# Minibinder variants against a Bacillota anti-sigma factor antagonist

Target sequence: MPVTMQTAGRTMTAKLSGELDHHHTQKLREEIDRSVLKERPGRLVLDFGGVEFMDSSGIGLVLGRYRLMQELEGRLTLQAMPPHIRRVMRVAGIANLEIDEEESRI

Starting binder, 84 residues: MSEVERKAEELRELLEELYELGLIAYKIDAIVKIYDSEGNLIAVFFKGEGGKSPFSFVSANPEKLLEKLDEAIEKAKEILRRRR

Modelled complex:
Amino acid sequence: MPVTMQTAGRTMTAKLSGELDHHHTQKLREEIDRSVLKERPGRLVLDFGGVEFMDSSGIGLVLGRYRLMQELEGRLTLQAMPPHIRRVMRVAGIANLEIDEEESRI
Amino acid sequence: MSEVERKAEELRELLEELYELGLIAYKIDAIVKIYDSEGNLIAVFFKGEGGKSPFSFVSANPEKLLEKLDEAIEKAKEILRRRR
Repeated sequence: MPVTMQTAGRTMTAKLSGELDHHHTQKLREEIDRSVLKERPGRLVLDFGGVEFMDSSGIGLVLGRYRLMQELEGRLTLQAMPPHIRRVMRVAGIANLEIDEEESRI
Repeated sequence: MSEVERKAEELRELLEELYELGLIAYKIDAIVKIYDSEGNLIAVFFKGEGGKSPFSFVSANPEKLLEKLDEAIEKAKEILRRRR
């Protein structure tokens, strides 16, 4: 189950789940990019609430989407990061980029 | 030394051997371990030249970390075995 895409106004949300590894991320990147380039949202949200495992390709997924949204003059938001994912993103230097972070809302 | 840490070191040695044989392009020269506030290991990064980390393993579930490290170890051993 790779990704669920939802759009509300100018915000597009990609809900990620399971394992973000090299086996799964190629198709995931393609699905997200196709939707983003078609819809051209003002904000892309990557929701990590269902992510159980991540390797370096998962970090690359974030970086690639950051660059894409910069080219489209939009914003990237990382949402619902479990604490371990958030800590790793900060160690990887994600905090040095203009990327928003949000907690999940009910 | 935790079981995850032992397996991480085992993988590092295998990656070094693969590099010496020219089978991978990156020399791994450090392992970075990341812990949560309770002291649980949540990530292992294998860092190479220029601060690049071509191999990393991130999970709050130590059994998942072990599983993924075992998979990588088995793959590395298979590559070494097939060179003969």

The site on the anti-sigma factor antagonist spans helices and loops. The target's helices supply nonpolar I59, I85, V88, V91 and A92, alongside S56, H84 and R87. Its loops supply acidic E19, D21, E52 and D55, plus hydrophobic F53 and M54.

All structures and binding outcomes here are computer predictions, not measurements. Each trial mutates the best design so far and is compared with it.

## Trial 1: S59R

Binder S59, on strand 3, has no assignable contacts because the starting design lacks a reliable pose. Once S59R is made, the predicted interaction is undermined. The variant cannot be placed reliably either, leaving the cause open.

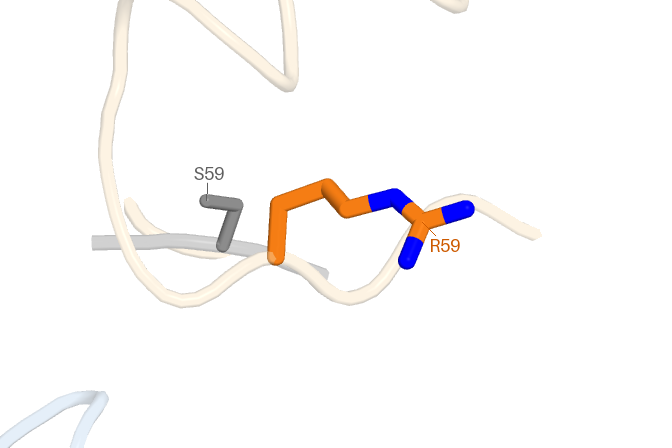
S59R, with the old binder laid onto the new pose: old side chain gray, new one orange, and no target residue (blue in other close-ups) near enough to draw. These views use one predicted model apiece and draw its polar contacts as dashes; some don't hold up in repeat predictions, and the text doesn't count them.

## Trial 2: K68F

Binder K68 lies on helix 2, its partners undefined. If K68F is introduced, binding is expected to weaken. The pose stays uncertain, though losing the positive charge may matter.

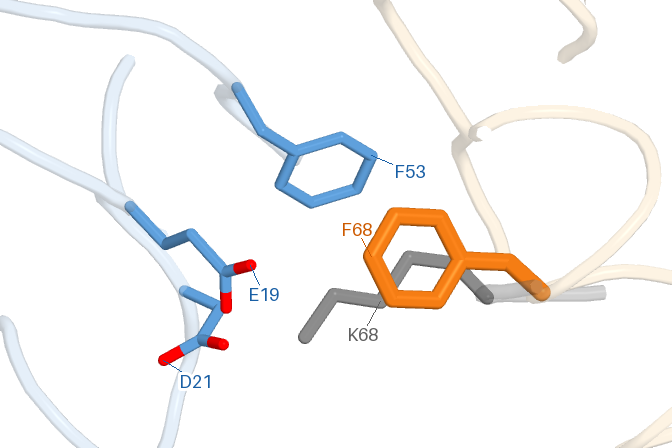
K68F with target E19, D21 and F53.

## Trial 3: K68Q

The same lysine becomes a neutral, polar glutamine. With K68Q, the modelled binder holds the target less firmly. No contacts can be trusted, but both substitutions at this position remove a charge.

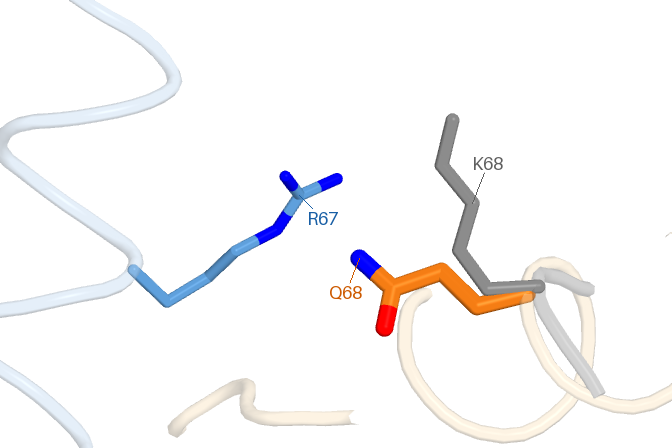
K68Q with target R67, the old binder laid onto the new pose.

## Trial 4: I34Q

Binder I34 is a hydrophobic strand 1 residue, also without defined partners. Once I34Q is made, the computed interaction weakens. Lost nonpolar surface is a possible cause, with no dependable pose to check it against.

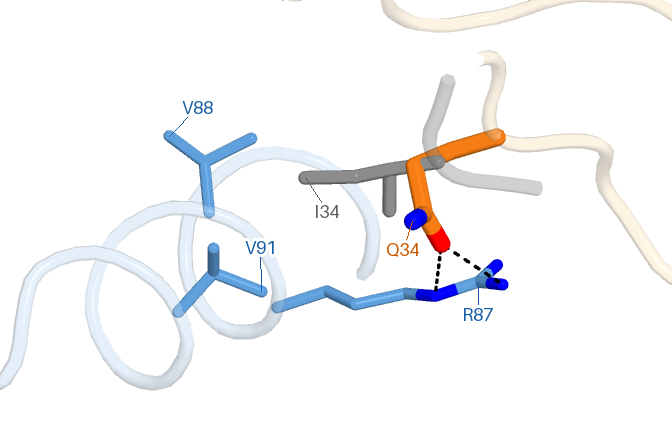
I34Q with target R87, V88 and V91.

## Trial 5: A43K

Binder A43, on strand 2, trades its methyl group for a long, charged chain. If A43K is introduced, predicted binding declines. The placement remains too uncertain to show why, and the starting design stays in place.

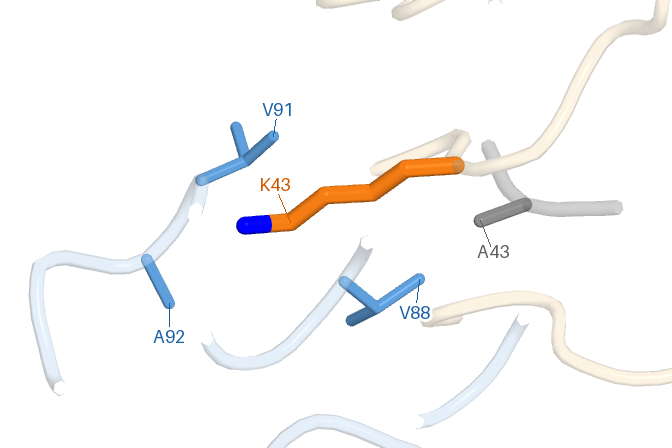
A43K with target V88, V91 and A92.

## Trial 6: I42T

Binder I42, also on strand 2, has no established contacts. With I42T, the binder is predicted to hold the target more firmly, and the mutation is carried forward.

The complex now has a credible pose, with T42 resting against target H84. Threonine keeps the β-branching that suits a strand, and its smaller, more polar side chain may be a better neighbor for histidine.

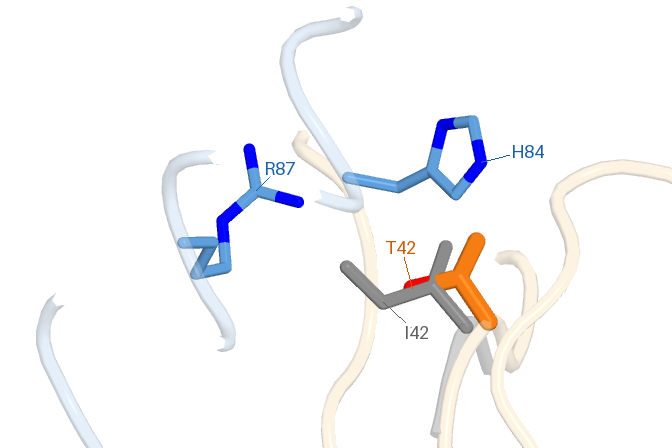
I42T with target H84 and R87.

## Trial 7: F45I

Binder F45, on strand 2, lies against target I59 and V88. Once F45I is made, the predicted interaction is about the same, and the mutation is not kept.

I45 touches target V88 and V91, while binder I34 gains contact with V88. This nonpolar patch seems to accept either an aromatic or a branched aliphatic side chain.

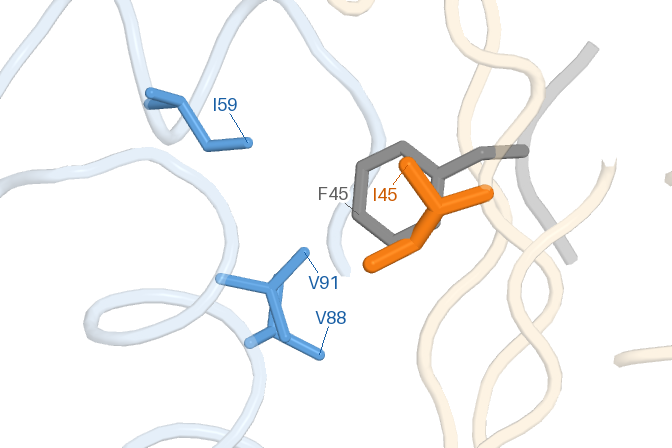
F45I with target I59, V88 and V91.

## Trial 8: K64H

Binder K64, on helix 2, forms a salt bridge with target E19 and leans on F53. If K64H is introduced, binding is expected to weaken sharply. The pose becomes unreliable. Histidine, shorter and mostly neutral, probably cannot replace the ion pair.

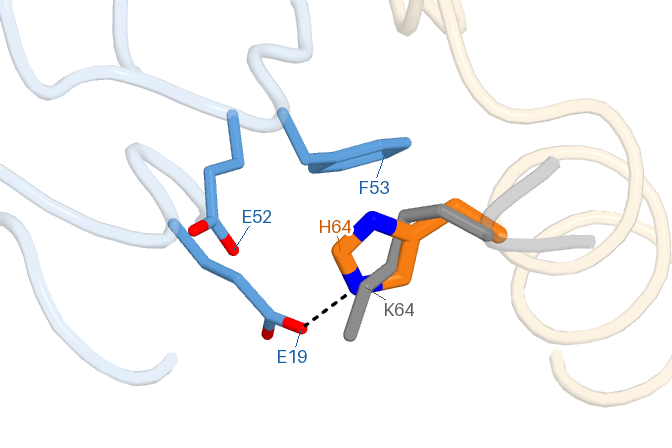
K64H with target E19, E52 and F53.

## Trial 9: S59R

In the best design so far, binder S59 hydrogen-bonds to the backbone of target E52 and touches F53. With S59R, the modelled hold is far looser. No clear pose remains. Arginine is probably too large for serine's close approach to the backbone, consistent with trial 1.

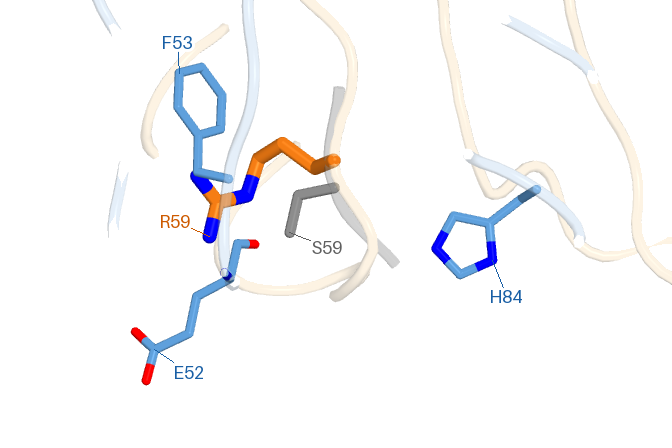
S59R with target E52, F53 and H84.

## Trial 10: K68Y

Binder K68 now forms salt bridges with target E19 and D21 and lies against F53. Once K68Y is made, the predicted interaction is severely undermined. The binder has no settled placement. A ring might suit F53, but it offers the acids no countercharge.

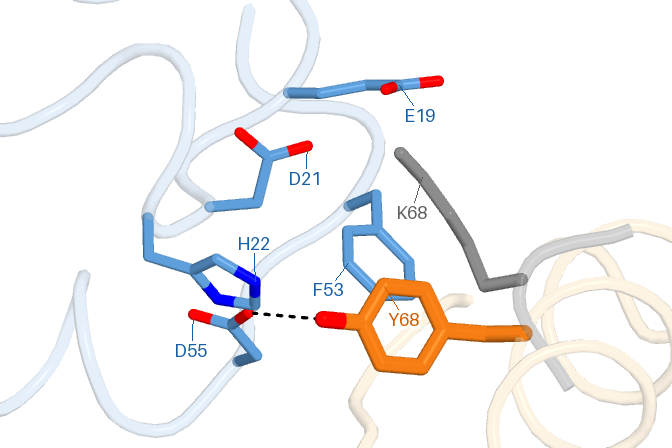
K68Y with target E19, D21, H22, F53 and D55.

## Trial 11: I34M/F45L/F57V

Across the binder's strands, I34 touches target R87 and V91, F45 touches target I59 and V88, and F57 touches target F53. If I34M/F45L/F57V is introduced, computed binding falls steeply.

The pose is no longer dependable. All the replacements are hydrophobic, suggesting that shape matters too, but no single mutation can be blamed.

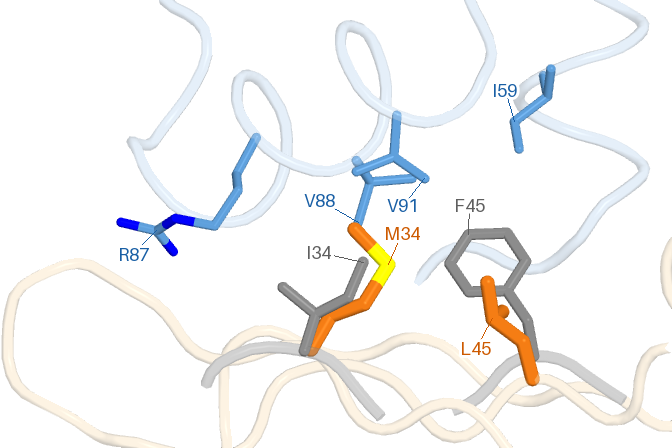
I34M and F45L with target I59, R87, V88 and V91, the variant laid onto the earlier design's pose.

## Trial 12: A60S

Binder A60, in a loop, touches target H84 and makes a backbone hydrogen bond to it. With A60S, the binder is predicted to hold less firmly. S60 retains both interactions, so the contacts do not explain the decline.

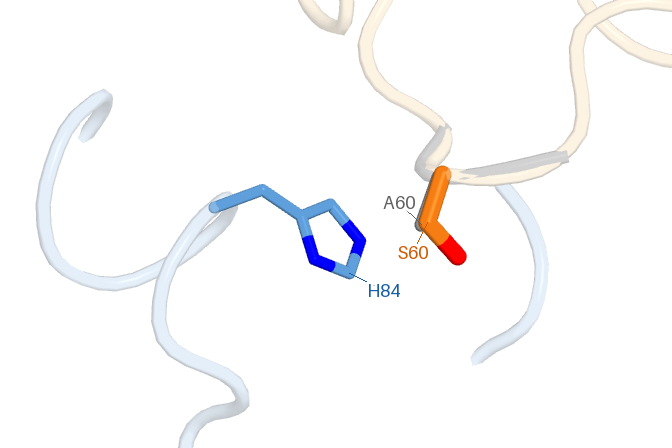
A60S with target H84.

## Trial 13: K64E

This mutation reverses the charge of binder K64, the partner of target E19. Once K64E is made, the modelled interaction is much weaker. No trustworthy pose emerges. Repulsion from E19 is plausible, though K64H suggests that losing the lysine is already costly.

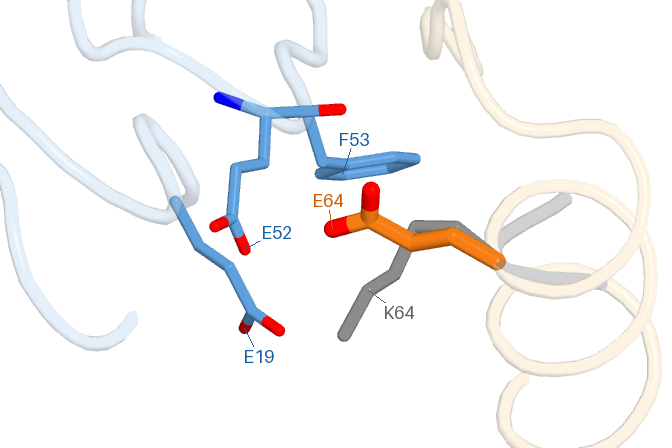
K64E with target E19, E52 and F53, the variant laid onto the earlier design's pose.

## Trial 14: K68A

Binder K68, which reaches target E19, D21 and F53, is cut back to a methyl group. If K68A is introduced, predicted binding drops greatly. The placement is again uncertain. Aromatic, polar and small replacements all fare worse here, pointing to the missing charge as the common cause.

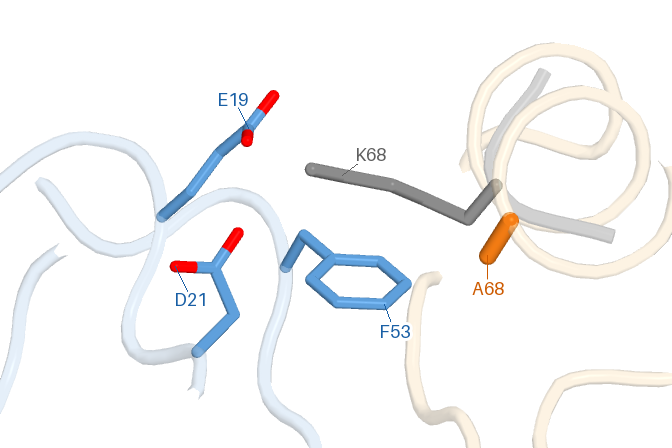
K68A with target E19, D21 and F53.

## Trial 15: S56V

Binder S56, on strand 3, hydrogen-bonds to the backbone of the target's own S56. With S56V, the modelled binder holds the target more firmly, and the mutation joins I42T.

V56 bonds to target S56 through its backbone instead. Binder V58 gains contact with target H84 and I85, while binder A60 loses its hydrogen bond to H84. Valine favors β-structure, so it may help seat the strand against the target.

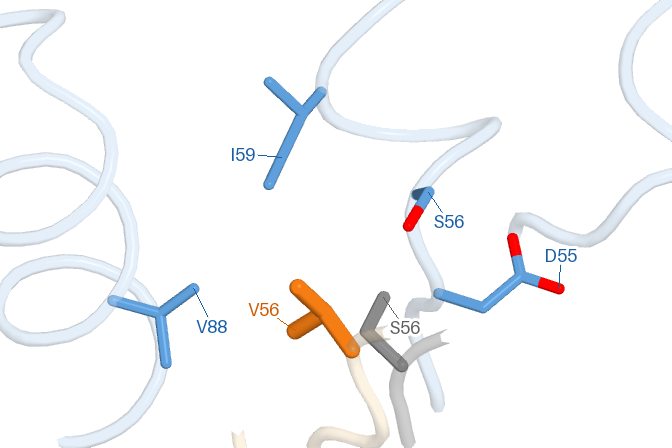
Binder S56V with target D55, S56, I59 and V88.

## Trial 16: A43M

Binder A43 only grazes target V88. Once A43M is made, the predicted interaction weakens.

M43 reaches target R87 and V88, but binder V56 loses its hydrogen bond to target S56, and binder V58 loses contact with target I85. The added bulk may displace strand 3, and a need for a small residue would also fit A43K.

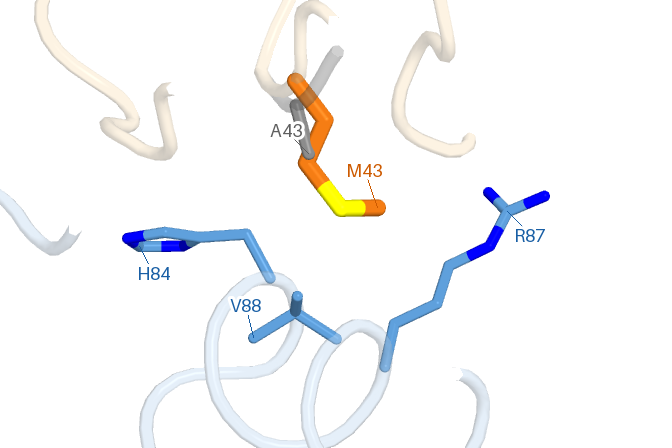
A43M with target H84, R87 and V88.

## Trial 17: F45I/S53I/K75R

Binder F45 now sits against target V88 and V91. The binder's loop residue S53 just brushes target S56, and its helix 2 residue K75 skims target H22. If F45I/S53I/K75R is introduced, binding is expected to improve, and all three are carried forward.

I45 keeps both valine contacts, I53 meets target A92, and R75 has no persistent partner. Since F45I alone changes little in an earlier background, the new nonpolar contact at position 53 is a plausible source of the gain, but no variant isolates it.

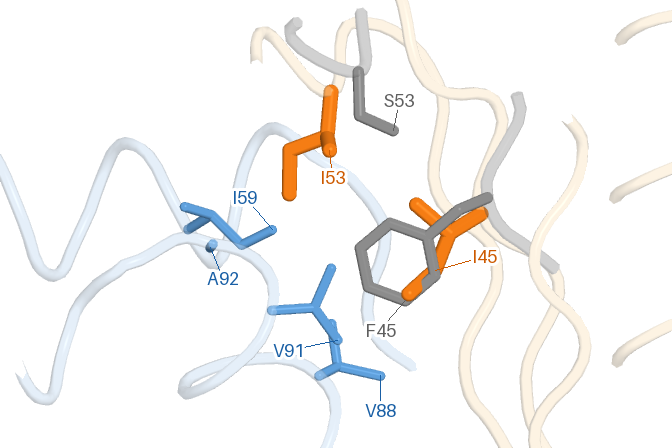
F45I and S53I with target I59, V88, V91 and A92.

## Trial 18: V58K

Binder V58, on strand 3, shares a backbone-to-backbone hydrogen bond with target M54 and nestles among target M54, H84, I85 and V88. With V58K, the predicted hold is far weaker. The variant has no convincing pose, probably because a long, charged side chain fits poorly in this largely hydrophobic pocket.

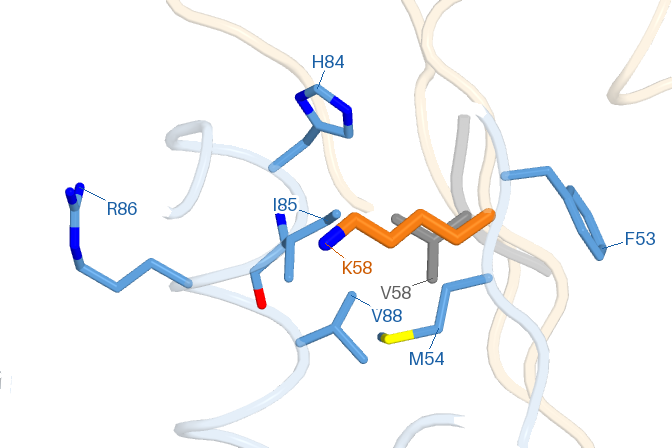
V58K with target F53, M54, H84, I85, R86 and V88, the variant laid onto the earlier design's pose.

## Final design: I42T/F45I/S53I/S56V/K75R

The best design overall comes from trial 17. It ranks far above the start in predicted binding, and its interface is modelled with confidence.

Final sequence: MSEVERKAEELRELLEELYELGLIAYKIDAIVKIYDSEGNLTAVIFKGEGGKIPFVFVSANPEKLLEKLDEAIERAKEILRRRR

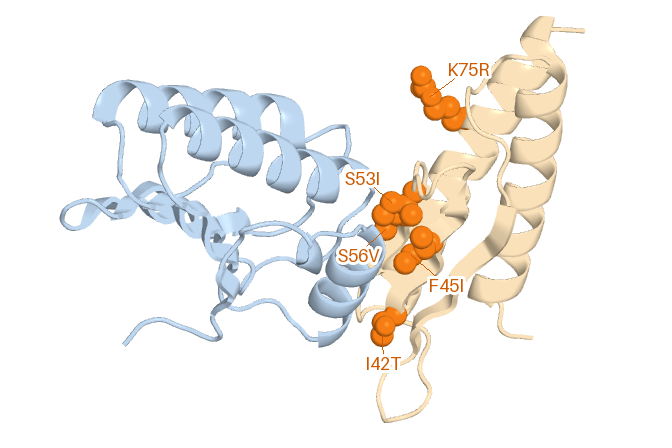
The whole final complex, with the target pale blue, the binder pale orange and side chains that differ from the start as orange spheres.

## What this target wants from a binder

At the target's acidic loop, the predictions favor lysines at binder positions 64 and 68. K64 pairs with target E19, K68 pairs with target E19 and D21, and both touch target F53. Binder E67 places a like charge near E19, but changing it is untested.

Along binder strand 3, they favor valine at 56, a compact hydrophobic valine at 58 for the pocket beside target M54, and a small serine at 59 to bond with the backbone of target E52. Binder F57 adds packing against target F53, and the backbone of binder P54, in the preceding loop, bonds to target S56.

Against the target's helices, they favor threonine at binder position 42, beside target H84, and nonpolar side chains at 34 and 45 to cover target R87, V88 and V91. Isoleucine at 53, facing target A92, may also help.

The changes to avoid, by these predictions, are removing or reversing the charge at binder positions 64 and 68, putting long, charged residues at 58 or 59, making 34 polar, enlarging A43, and replacing A60 with serine.